# Side-chain changes in a minibinder designed against leucyl/phenylalanyl-tRNA--protein transferase

Target, leucyl/phenylalanyl-tRNA--protein transferase: MPTWLASPDDPLPDTRHALPAGSEVPGLVAAGTDLSPRRLAEAYARGIFPWYSAGQPVLWWSPDPRMVLPVAEFKLSHSLRKTLRRFSAAPHCEVRIDHDFAAVIHACATTPREGQDGTWIQPELQAAYTEWHRLGAVHSFETWVDGRLLGGLYGVNLGRMFFGESMFSHATDASKIALAALVAFCRANDIALIDCQQRTAHLGSLGAREIDRPAFEGHLARTVAQRPPEDWTYHRSHWTQLRLDTGPDPASSSVTEISLRPAAP

Starting binder, 83 residues: MTEEEKEELREEARAFLKRARKESKKFKKRIKKNEEKGDEEKAKEDKKEYVKFQRKNFEVMLEFLDGGASWEEFRKFLFELAR

Here is the predicted structure of the unmutated complex.
């Protein structure tokens, strides 16, 4: 059953102690108060993540099944493919990695979205992930148009594994552009699987699917101790990983050709 | 458990979580104030009491689950009262 972690030195229990799939709160493993980088690294390496509300203890989860996006199975709709072709060719459009992580995690915490608000990303958690970003394990993928940050995502990297945490969109498709860039980056860096934690219908349309927790943990065992990517710069050549049409449209590329709309609240 | 009993449990859980959130804010303010004063020993003592406080809150949350609160109801307690 779920364990109370009284000190930073108390180890996280085996995920077999998580509440089972048929229980009232499936996947709950432990609770405590420590969000240090050491605790976070231990947890993520074992497929455990924090998810809780302000004023409550930190709750640690490992769901079964686990929602993942195998990067080889990433699906581009016709419309998203067209958007990416235009975006990748436009000189005023770019993806940046780690350029403004603080803005990304803040936007994830404050941007309204259906089915969930950002209340689980309270100041303590933002501070913890910001420190872990400073130490090199947390990265943001950011959609920029004319010097404006219009969408993005952040996640945790351990070895050759990436754990998607949250994303936001202030314009139509802006978060999907960041996700596509993450997939391209992962393909280029031998990261085969992106963790999505729990099922959402939207991610299924992009190729995400559920796998059982033992299979997920087996993947972690093979990948998290590997050497992580050394270069966290998004290069335009990364877009070739998605097999968009080669070569830009010889006519022109401009921001006026990209349909970006504000994200619904 | 009857629907009436589930509603009473939900109301009790909601009241508990509201109190716990308020007390958690008080703990955090006191710890921050003592750190700003440079009183590291008082801040350390308050942090230990905060751990004990949150352990008790966790134990009470588990009792609500034992009392038949569903995942949907528990999720609502976690997120509605955080607003």
């Amino acid at each position: 059953m779920p364990t109370w972690l009284a000190s930073p030195d108390d180890p996280l229990p085996d995920t077999r102690h998580a509440l089972p799939a048929g229980s009232e709160v499936p996947g709950l493993v432990a609770a405590g108060t420590d969000l240090s980088p050491r605790r976070l690294a231990e947890a993520y390496a074992r497929g455990i993540f924090p998810w809780y509300s302000a004023g409550q203890p930190v709750l640690w989860w490992s769901p079964d099944p686990r929602m993942v996006l195998p990067v080889a199975e990433f699906k581009l709709s016709h419309s998203l493919r067209k958007t990416l072709r235009r975006f990748s060719a436009a000189p005023h459009c770019e993806v940046r990695i780690d350029h403004d992580f603080a803005a990304v995690i803040h936007a994830c915490a404050t941007t309204p979205r259906e089915g969930q608000d950002g209340t689980w990303i309270q100041p303590e958690l933002q501070a913890a992930y910001t420190e872990w970003h400073r130490l090199g394990a947390v990265h943001s993928f950011e959609t920029w148009v004319d010097g404006r940050l219009l969408g993005g995502l952040y996640g945790v990297n351990l070895g050759r594994m990436f754990f998607g945490e949250s994303m936001f969109s202030h314009a139509t498709d802006a978060s999907k552009i960041a996700l596509a860039a993450l997939v391209a980056f992962c393909r280029a860096n031998d990261i085969a699987l992106i963790d999505c934690q729990q099922r959402t219908a939207h991610l299924g349309s992009l190729g995400a699917r559920e796998i059982d927790r033992p299979a997920f943990e087996g993947h972690l065992a093979r990948t998290v101790a590997q050497r992580p990517p050394e270069d966290w710069t998004y290069h335009r050549s990364h877009w070739t990983q998605l097999r968009l049409d080669t070569g830009p449209d010889p006519a022109s590329s401009s921001v006026t050709e990209i349909s970006l709309r504000p994200a619904a609240p | 458990m009857t629907e009436e009993e589930k509603e009473e449990l939900r109301e009790e859980a909601r009241a508990f979580l509201k109190r716990a959130r308020k007390e958690s804010k008080k703990f955090k303010k006191r710890i921050k104030k003592n750190e700003e004063k440079g009183d590291e020993e008082k801040a350390k003592e308050d942090k230990k009491e905060y751990v004990k406080f949150q352990r008790k809150n966790f134990e009470v949350m588990l009792e609500f689950l034992d009392g038949g609160a569903s995942w949907e109801e528990f999720r609502k307690f976690l997120f509605e009262l955080a607003r």

The site consists mostly of target loops and strands. A largely nonpolar surface includes Pro2, Trp4, Val25, Leu28, Trp51, Leu59 and Trp61, beside a more polar loop running from Ser53 to Pro57. The binder meets it mainly with its second and third helices. All structures and outcomes below come from a structural model and remain unverified by experiment. Each variant is built on, and compared with, the current lead, initially the starting binder.

## p.Leu17Met and p.Phe79Ile

In summary, p.Leu17Met with p.Phe79Ile is a large predicted setback. Binder Leu17, in the first helix, only grazes target Gln56, whereas Phe79, in the third, rests against target Trp51 and Trp120. The variant cannot be placed reliably. Losing an aromatic partner for the tryptophans may matter, but the changes are not separated.

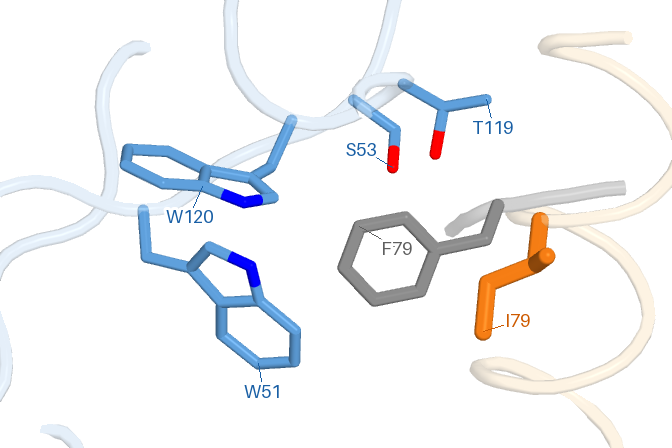
The p.Phe79Ile change near target Trp51 and Trp120, with the old side chain gray, the new one orange and target residues blue. Each close-up shows one of several predicted models, with close polar atoms joined by dashes; the text counts only contacts that most of the models share.

## p.Arg21Met, p.Val51Asn and p.Leu65Phe

The binder with p.Arg21Met, p.Val51Asn and p.Leu65Phe is predicted to outbind the current lead. In the second helix, Asn51 keeps valine's contacts with target Trp4 and Ala6 and adds hydrogen bonds to Trp4, Thr33 and the Leu5 backbone. An amide, both donor and acceptor, plausibly suits this polar edge. Binder Phe65 meets target Val25 as leucine did, and Met21 remains peripheral. Binder Ser24 gains a hydrogen bond to the target Gly55 backbone, while Leu78 loses one to target Ser53. All three changes share the credit and are carried forward.

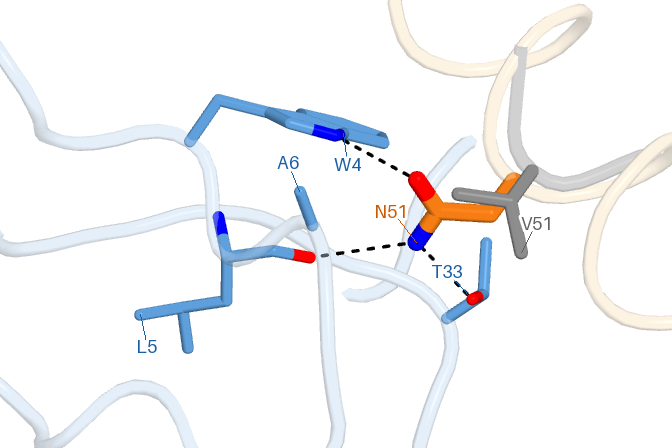
The p.Val51Asn change with target Trp4, Leu5, Ala6 and Thr33.

## p.Phe58Pro, p.Leu78Phe and p.Arg83Asn

Together, p.Phe58Pro, p.Leu78Phe and p.Arg83Asn produce much weaker predicted binding, and no dependable complex emerges. In the lead, binder Phe58 sits among target Pro2, Trp4, Leu28, Ala31 and Leu59. Proline removes that ring and tends to disrupt helices, making it the likeliest cause. Binder Leu78, against target Ser53 and Gln56, and the marginal C-terminal Arg83 cannot be excluded.

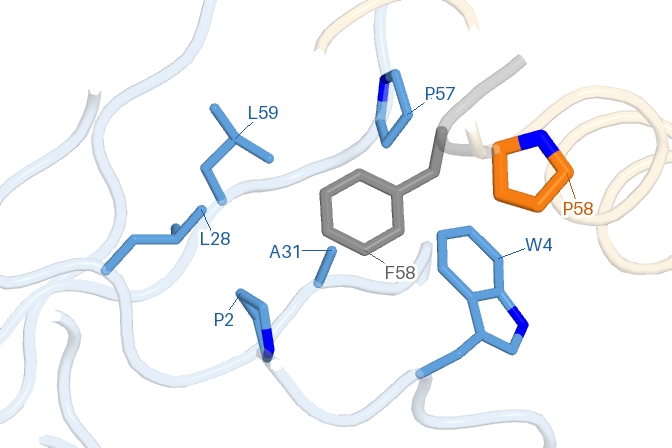
The p.Phe58Pro change, laid onto the earlier pose, among target Pro2, Trp4, Leu28, Ala31 and Leu59.

## p.Phe58Arg and p.Phe65Tyr

Where p.Phe58Arg and p.Phe65Tyr are made, predicted affinity falls sharply, and the binder's placement is again uncertain. Arginine would bring a charge into the nonpolar pocket that holds binder Phe58, and tyrosine would add a hydroxyl near target Val25. Both changes probably sacrifice hydrophobic complementarity.

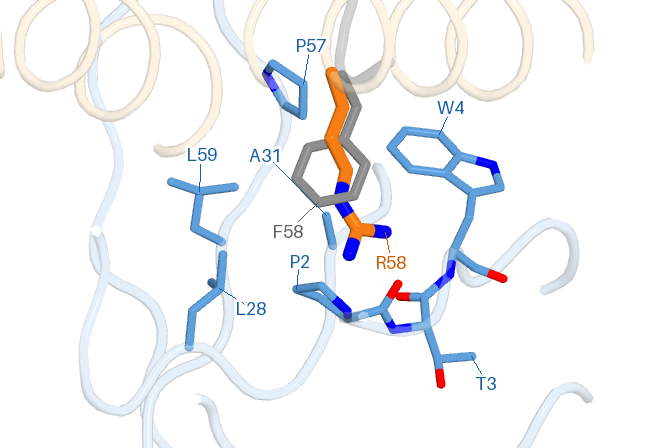
The p.Phe58Arg change, laid onto the earlier pose, among target Pro2, Trp4, Leu28, Ala31 and Leu59.

## p.Leu62Ser, p.Phe65Tyr and p.Phe79Met

The combination of p.Leu62Ser, p.Phe65Tyr and p.Phe79Met is a major predicted setback. In the second helix, Ser62 retains little of leucine's contact with target Met1, and Tyr65 leaves target Val25. Binder Met79 meets target Trp51 instead of Gln116. The binder repositions, separating its Phe58 from target Leu59 and its Trp71 from target Trp51 and Trp61. Greater polarity at positions 62 and 65 may loosen this nonpolar face.

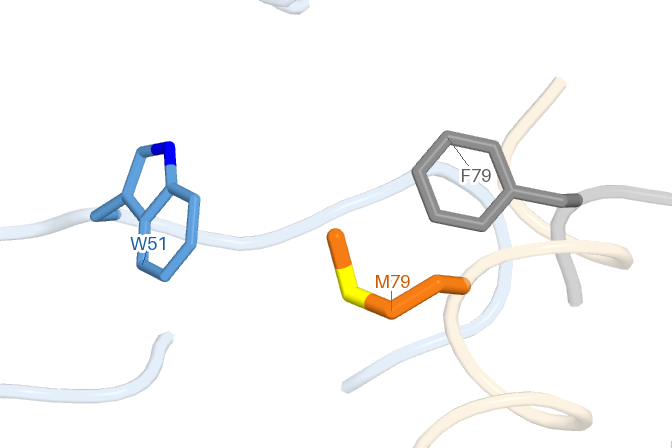
The p.Phe79Met change beside target Trp51, with the old binder laid onto the new pose.

## p.Arg75Lys and p.Leu78Phe

The binder with p.Arg75Lys and p.Leu78Phe roughly matches the current lead in predicted affinity. In the third helix, Lys75 preserves arginine's charge and its contact with target Trp51. Binder Phe78 keeps target Ser53 and exchanges Gln56 for Ala54, while binder Ser24 loses its hydrogen bond to target Gly55. The loop apparently accommodates the larger ring. Neither change is retained.

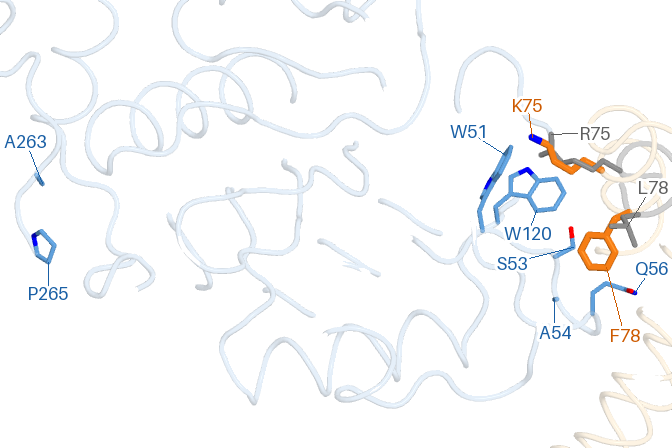
The p.Arg75Lys and p.Leu78Phe changes with target Trp51, Ser53, Ala54 and Gln56.

## p.Lys28Arg and p.Leu78Phe

What p.Lys28Arg and p.Leu78Phe produce is essentially unaltered predicted binding. Arg28, in the first helix, maintains lysine's salt bridge with target Glu124, as another long cation might. Binder Phe78 now only brushes target Gln56. Its repeated tolerance strengthens the case against p.Phe58Pro in the earlier variant. The lead is unchanged.

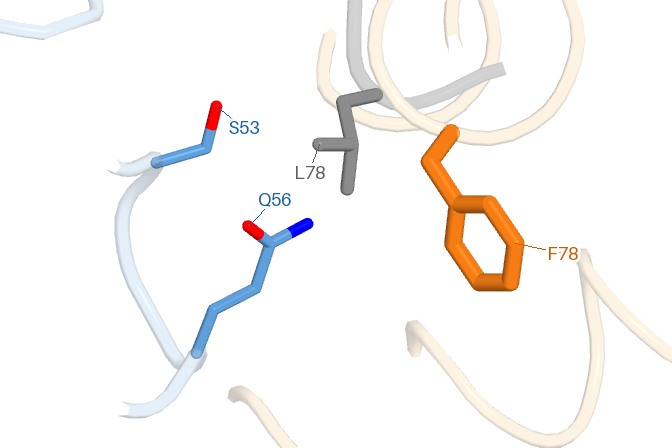
The p.Leu78Phe change beside target Ser53 and Gln56.

## p.Tyr50Asn, p.Arg55Val and p.Phe65Lys

With p.Tyr50Asn, p.Arg55Val and p.Phe65Lys, predicted affinity drops steeply, leaving no trustworthy arrangement to inspect. These second-helix positions normally cover target Thr33, Trp4 and Val25, respectively. The first two changes shorten side chains, and the third offers a charge to a hydrophobic partner. Any of them could contribute.

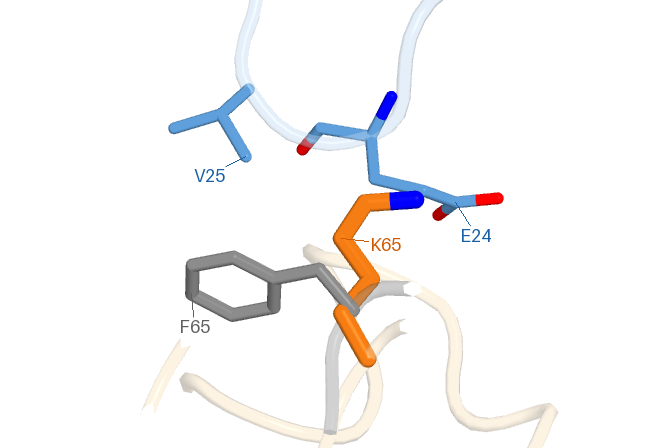
The p.Phe65Lys change, laid onto the earlier pose, near target Glu24 and Val25.

## p.Leu62Phe and p.Arg75His

Taken together, p.Leu62Phe and p.Arg75His are a large predicted improvement. Whereas binder Leu62 reached only target Met1, Phe62 also engages Pro2, Leu19 and Val25, apparently filling vacant nonpolar space. Binder His75 gives up arginine's contact with target Trp51 and hydrogen-bonds to Ser53, a suitable partner for its imidazole. Binder Asn57 also gains a hydrogen bond to target Gln56, and Met21 settles against target Ala54 and Gly55. Neither change is isolated, and both enter the new lead.

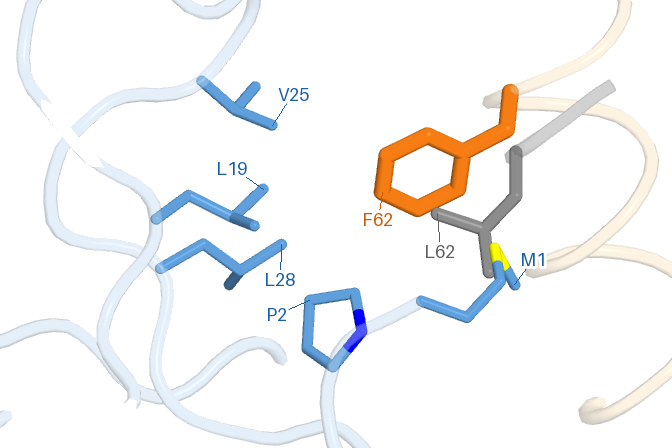
The p.Leu62Phe change among target Met1, Pro2, Leu19, Val25 and Leu28.

## p.Phe65His, p.Leu78Val and p.Ala82Tyr

The binder with p.Phe65His, p.Leu78Val and p.Ala82Tyr is predicted to underperform the current lead badly. Binder His65 loses target Val25 and scarcely reaches Glu24. Binder Val78 keeps leucine's partners, and Tyr82, late in the third helix, improves contact with target Ala54, but the hydrogen bond from binder Asn57 to target Gln56 disappears. Like the tyrosine and lysine results, this suggests that position 65 needs a nonpolar side chain.

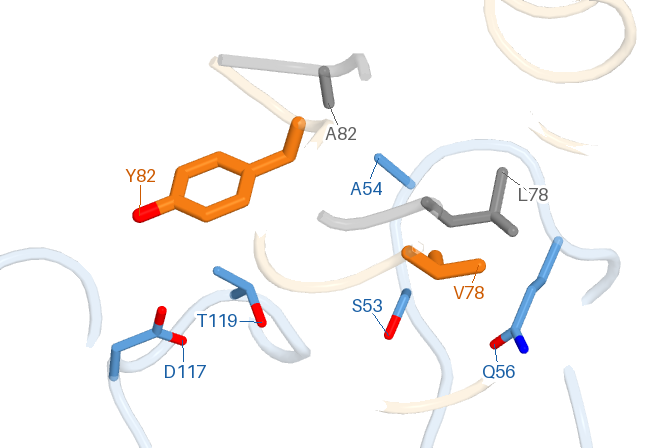
The p.Leu78Val and p.Ala82Tyr changes near target Ser53, Ala54 and Gln56.

## p.Gln54His, p.Arg55Lys and p.Trp71Ala

Combining p.Gln54His, p.Arg55Lys and p.Trp71Ala yields far weaker predicted binding. Binder Trp71, in the third helix, spans target Val25, Trp51, Leu59 and Trp61; alanine holds none of them, and the binder moves. In the second helix, His54 keeps glutamine's neighbours but loses the hydrogen bond to the target Gly55 backbone, while Lys55 still meets target Trp4. Removal of the broad indole ring is the most conspicuous loss.

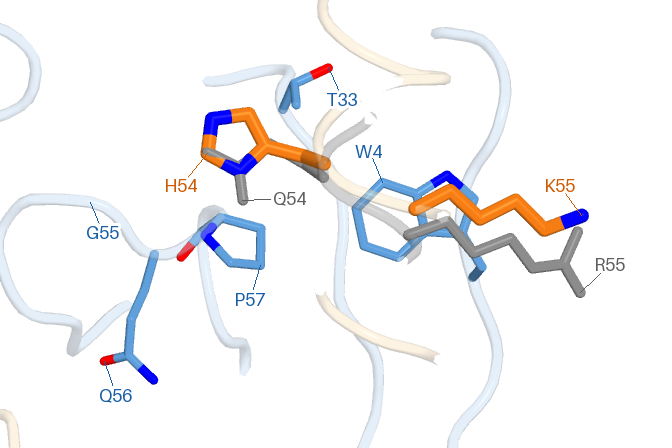
The p.Gln54His and p.Arg55Lys changes with target Trp4, Thr33, Gly55, Gln56 and Pro57.

## p.Trp71Ala and p.Phe79Lys

Where p.Trp71Ala accompanies p.Phe79Lys, modelled affinity declines severely. Binder Ala71 retains only target Val25, and Lys79 abandons target Trp120 for a slight contact with Ser53. Binder Phe58 also loses target Leu28, and Asn57 leaves target Gln56. Both changes remove rings that lay against target tryptophans, so either may be costly.

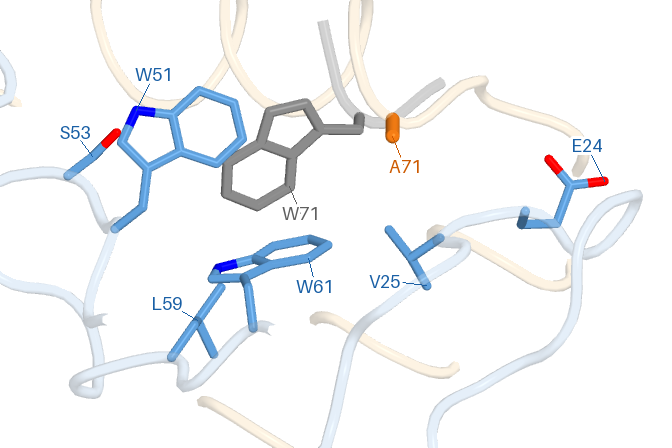
The p.Trp71Ala change near target Val25, Trp51, Leu59 and Trp61.

## p.Arg55Lys and p.Trp71Ala

The pairing of p.Arg55Lys with p.Trp71Ala amounts to a large predicted setback. Binder Lys55 preserves the contact with target Trp4, but Ala71 touches only target Glu24, and binder Met61 loses target Leu59. With such a conservative companion change, this is the strongest evidence that position 71 needs hydrophobic bulk, although alanine is never tested alone.

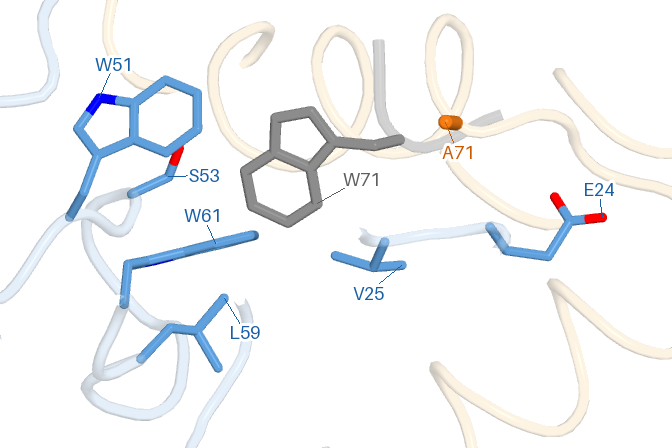
The p.Trp71Ala change with target Glu24, Val25, Trp51, Leu59 and Trp61.

## p.Gln54His and p.Leu78Ala

The binder with p.Gln54His and p.Leu78Ala is expected to bind less well than the current lead. Binder His54 again lacks the hydrogen bond to target Gly55, and Ala78 is too short to maintain leucine's contacts with target Ser53 and Gln56. Binder Ser24 and Asn57 also lose contacts with that loop. A new salt bridge between binder Arg83 and target Asp117 apparently does not compensate.

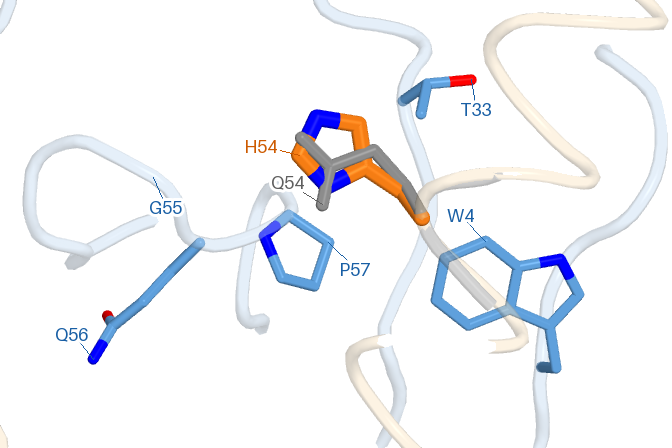
The p.Gln54His change with target Trp4, Thr33, Gly55, Gln56 and Pro57.

## p.Lys28Trp, p.Asn57Leu and p.Phe79Leu

What p.Lys28Trp, p.Asn57Leu and p.Phe79Leu produce is much weaker predicted binding. Binder Trp28 touches target Pro123 and Glu124 but cannot form a salt bridge. Leu57, in the second helix, trades the hydrogen bond with target Gln56 for contact with Pro57. Binder Leu79 meets target Thr119 instead of Trp120, and binder Trp71 loses target Trp51. Added hydrophobicity seems a poor substitute for matched polar interactions here.

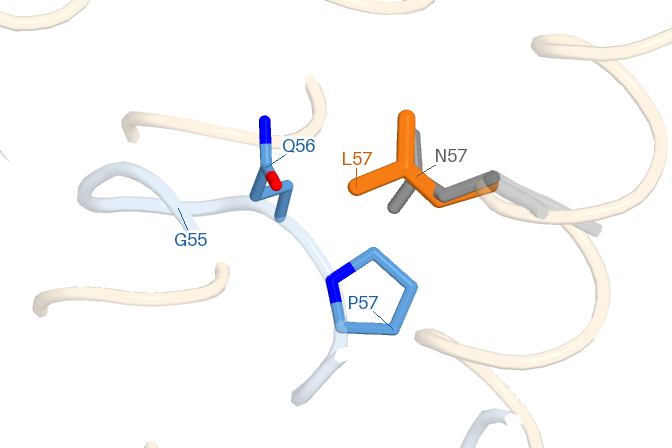
The p.Asn57Leu change beside target Gly55, Gln56 and Pro57.

## p.Ser24Asn and p.Phe74Tyr

Where p.Ser24Asn and p.Phe74Tyr are made, predicted affinity is broadly preserved. Tyr74, in the third helix, meets target Gln56 as phenylalanine did, but Asn24, in the first, loses serine's hydrogen bond to target Gly55. Binder Gln54 and Asn57 swap hydrogen-bond partners, now reaching the target Gln56 and Gly55 backbones, respectively. This rearrangement may offset the loss. Neither change is retained.

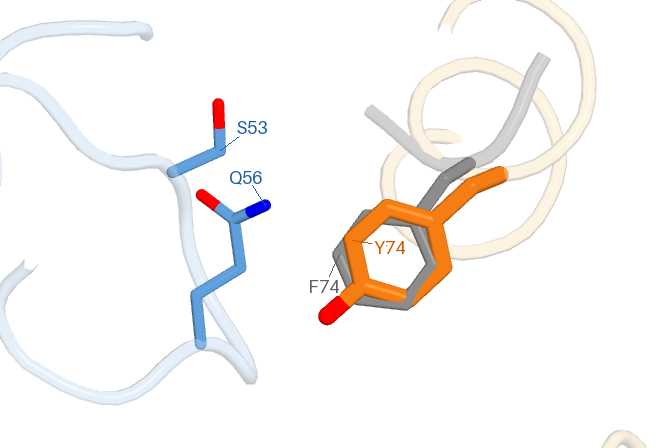
The p.Phe74Tyr change beside target Ser53 and Gln56.

## p.Gln54Asp and p.Phe74Trp

Overall, p.Gln54Asp with p.Phe74Trp is a large predicted setback. Binder Asp54, shorter than glutamine and normally unable to donate a side-chain hydrogen bond, loses target Gly55 and Gln56. The bulkier binder Trp74 hardly reaches target Gln56, and binder Asn57 detaches from it too. The loop gains no replacement bonds, which may explain the decline.

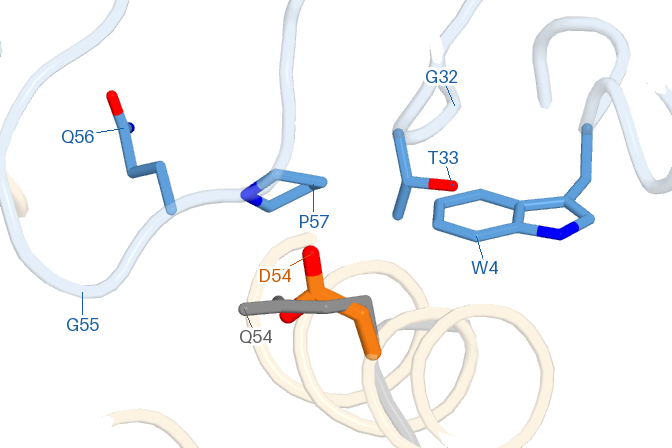
The p.Gln54Asp change with target Trp4, Thr33, Gly55, Gln56 and Pro57.

## The final design and what the predictions favor

The best design carries p.Arg21Met, p.Val51Asn, p.Leu62Phe, p.Leu65Phe and p.Arg75His. It is predicted to bind far better than the starting binder, through a confidently modelled interface.

Final binder: MTEEEKEELREEARAFLKRAMKESKKFKKRIKKNEEKGDEEKAKEDKKEYNKFQRKNFEVMFEFFDGGASWEEFHKFLFELAR

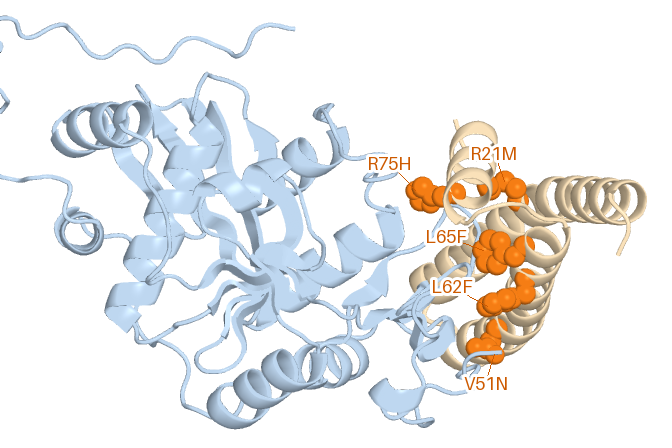
The final complex, with the target pale blue, the binder pale orange and side chains that differ from the start shown as orange spheres.

Because changes always came in groups, individual preferences are inferences. The predictions favor a large hydrophobic core on the binder: Phe58 against target Trp4, Leu28 and Leu59; Phe62 against target Met1, Pro2, Leu19 and Val25; Phe65 beside target Val25; and Trp71 across target Trp51 and Trp61. Binder Phe79, beside target Trp120, also seems worth keeping, since every variant replacing it fares much worse.

Around this core they favor neutral hydrogen-bonding side chains: binder Asn51 for target Trp4, Leu5 and Thr33, and binder Gln54, Asn57 and His75 for the target loop from Ser53 to Gln56. Binder position 28 suits lysine or arginine opposite target Glu124, position 74 accepts phenylalanine or tyrosine, and position 78 accepts leucine or phenylalanine.

The predictions disfavor proline or charge at binder position 58, polar side chains at 62 and 65, alanine at 71, and changes that remove hydrogen bonds to the target loop without replacing them.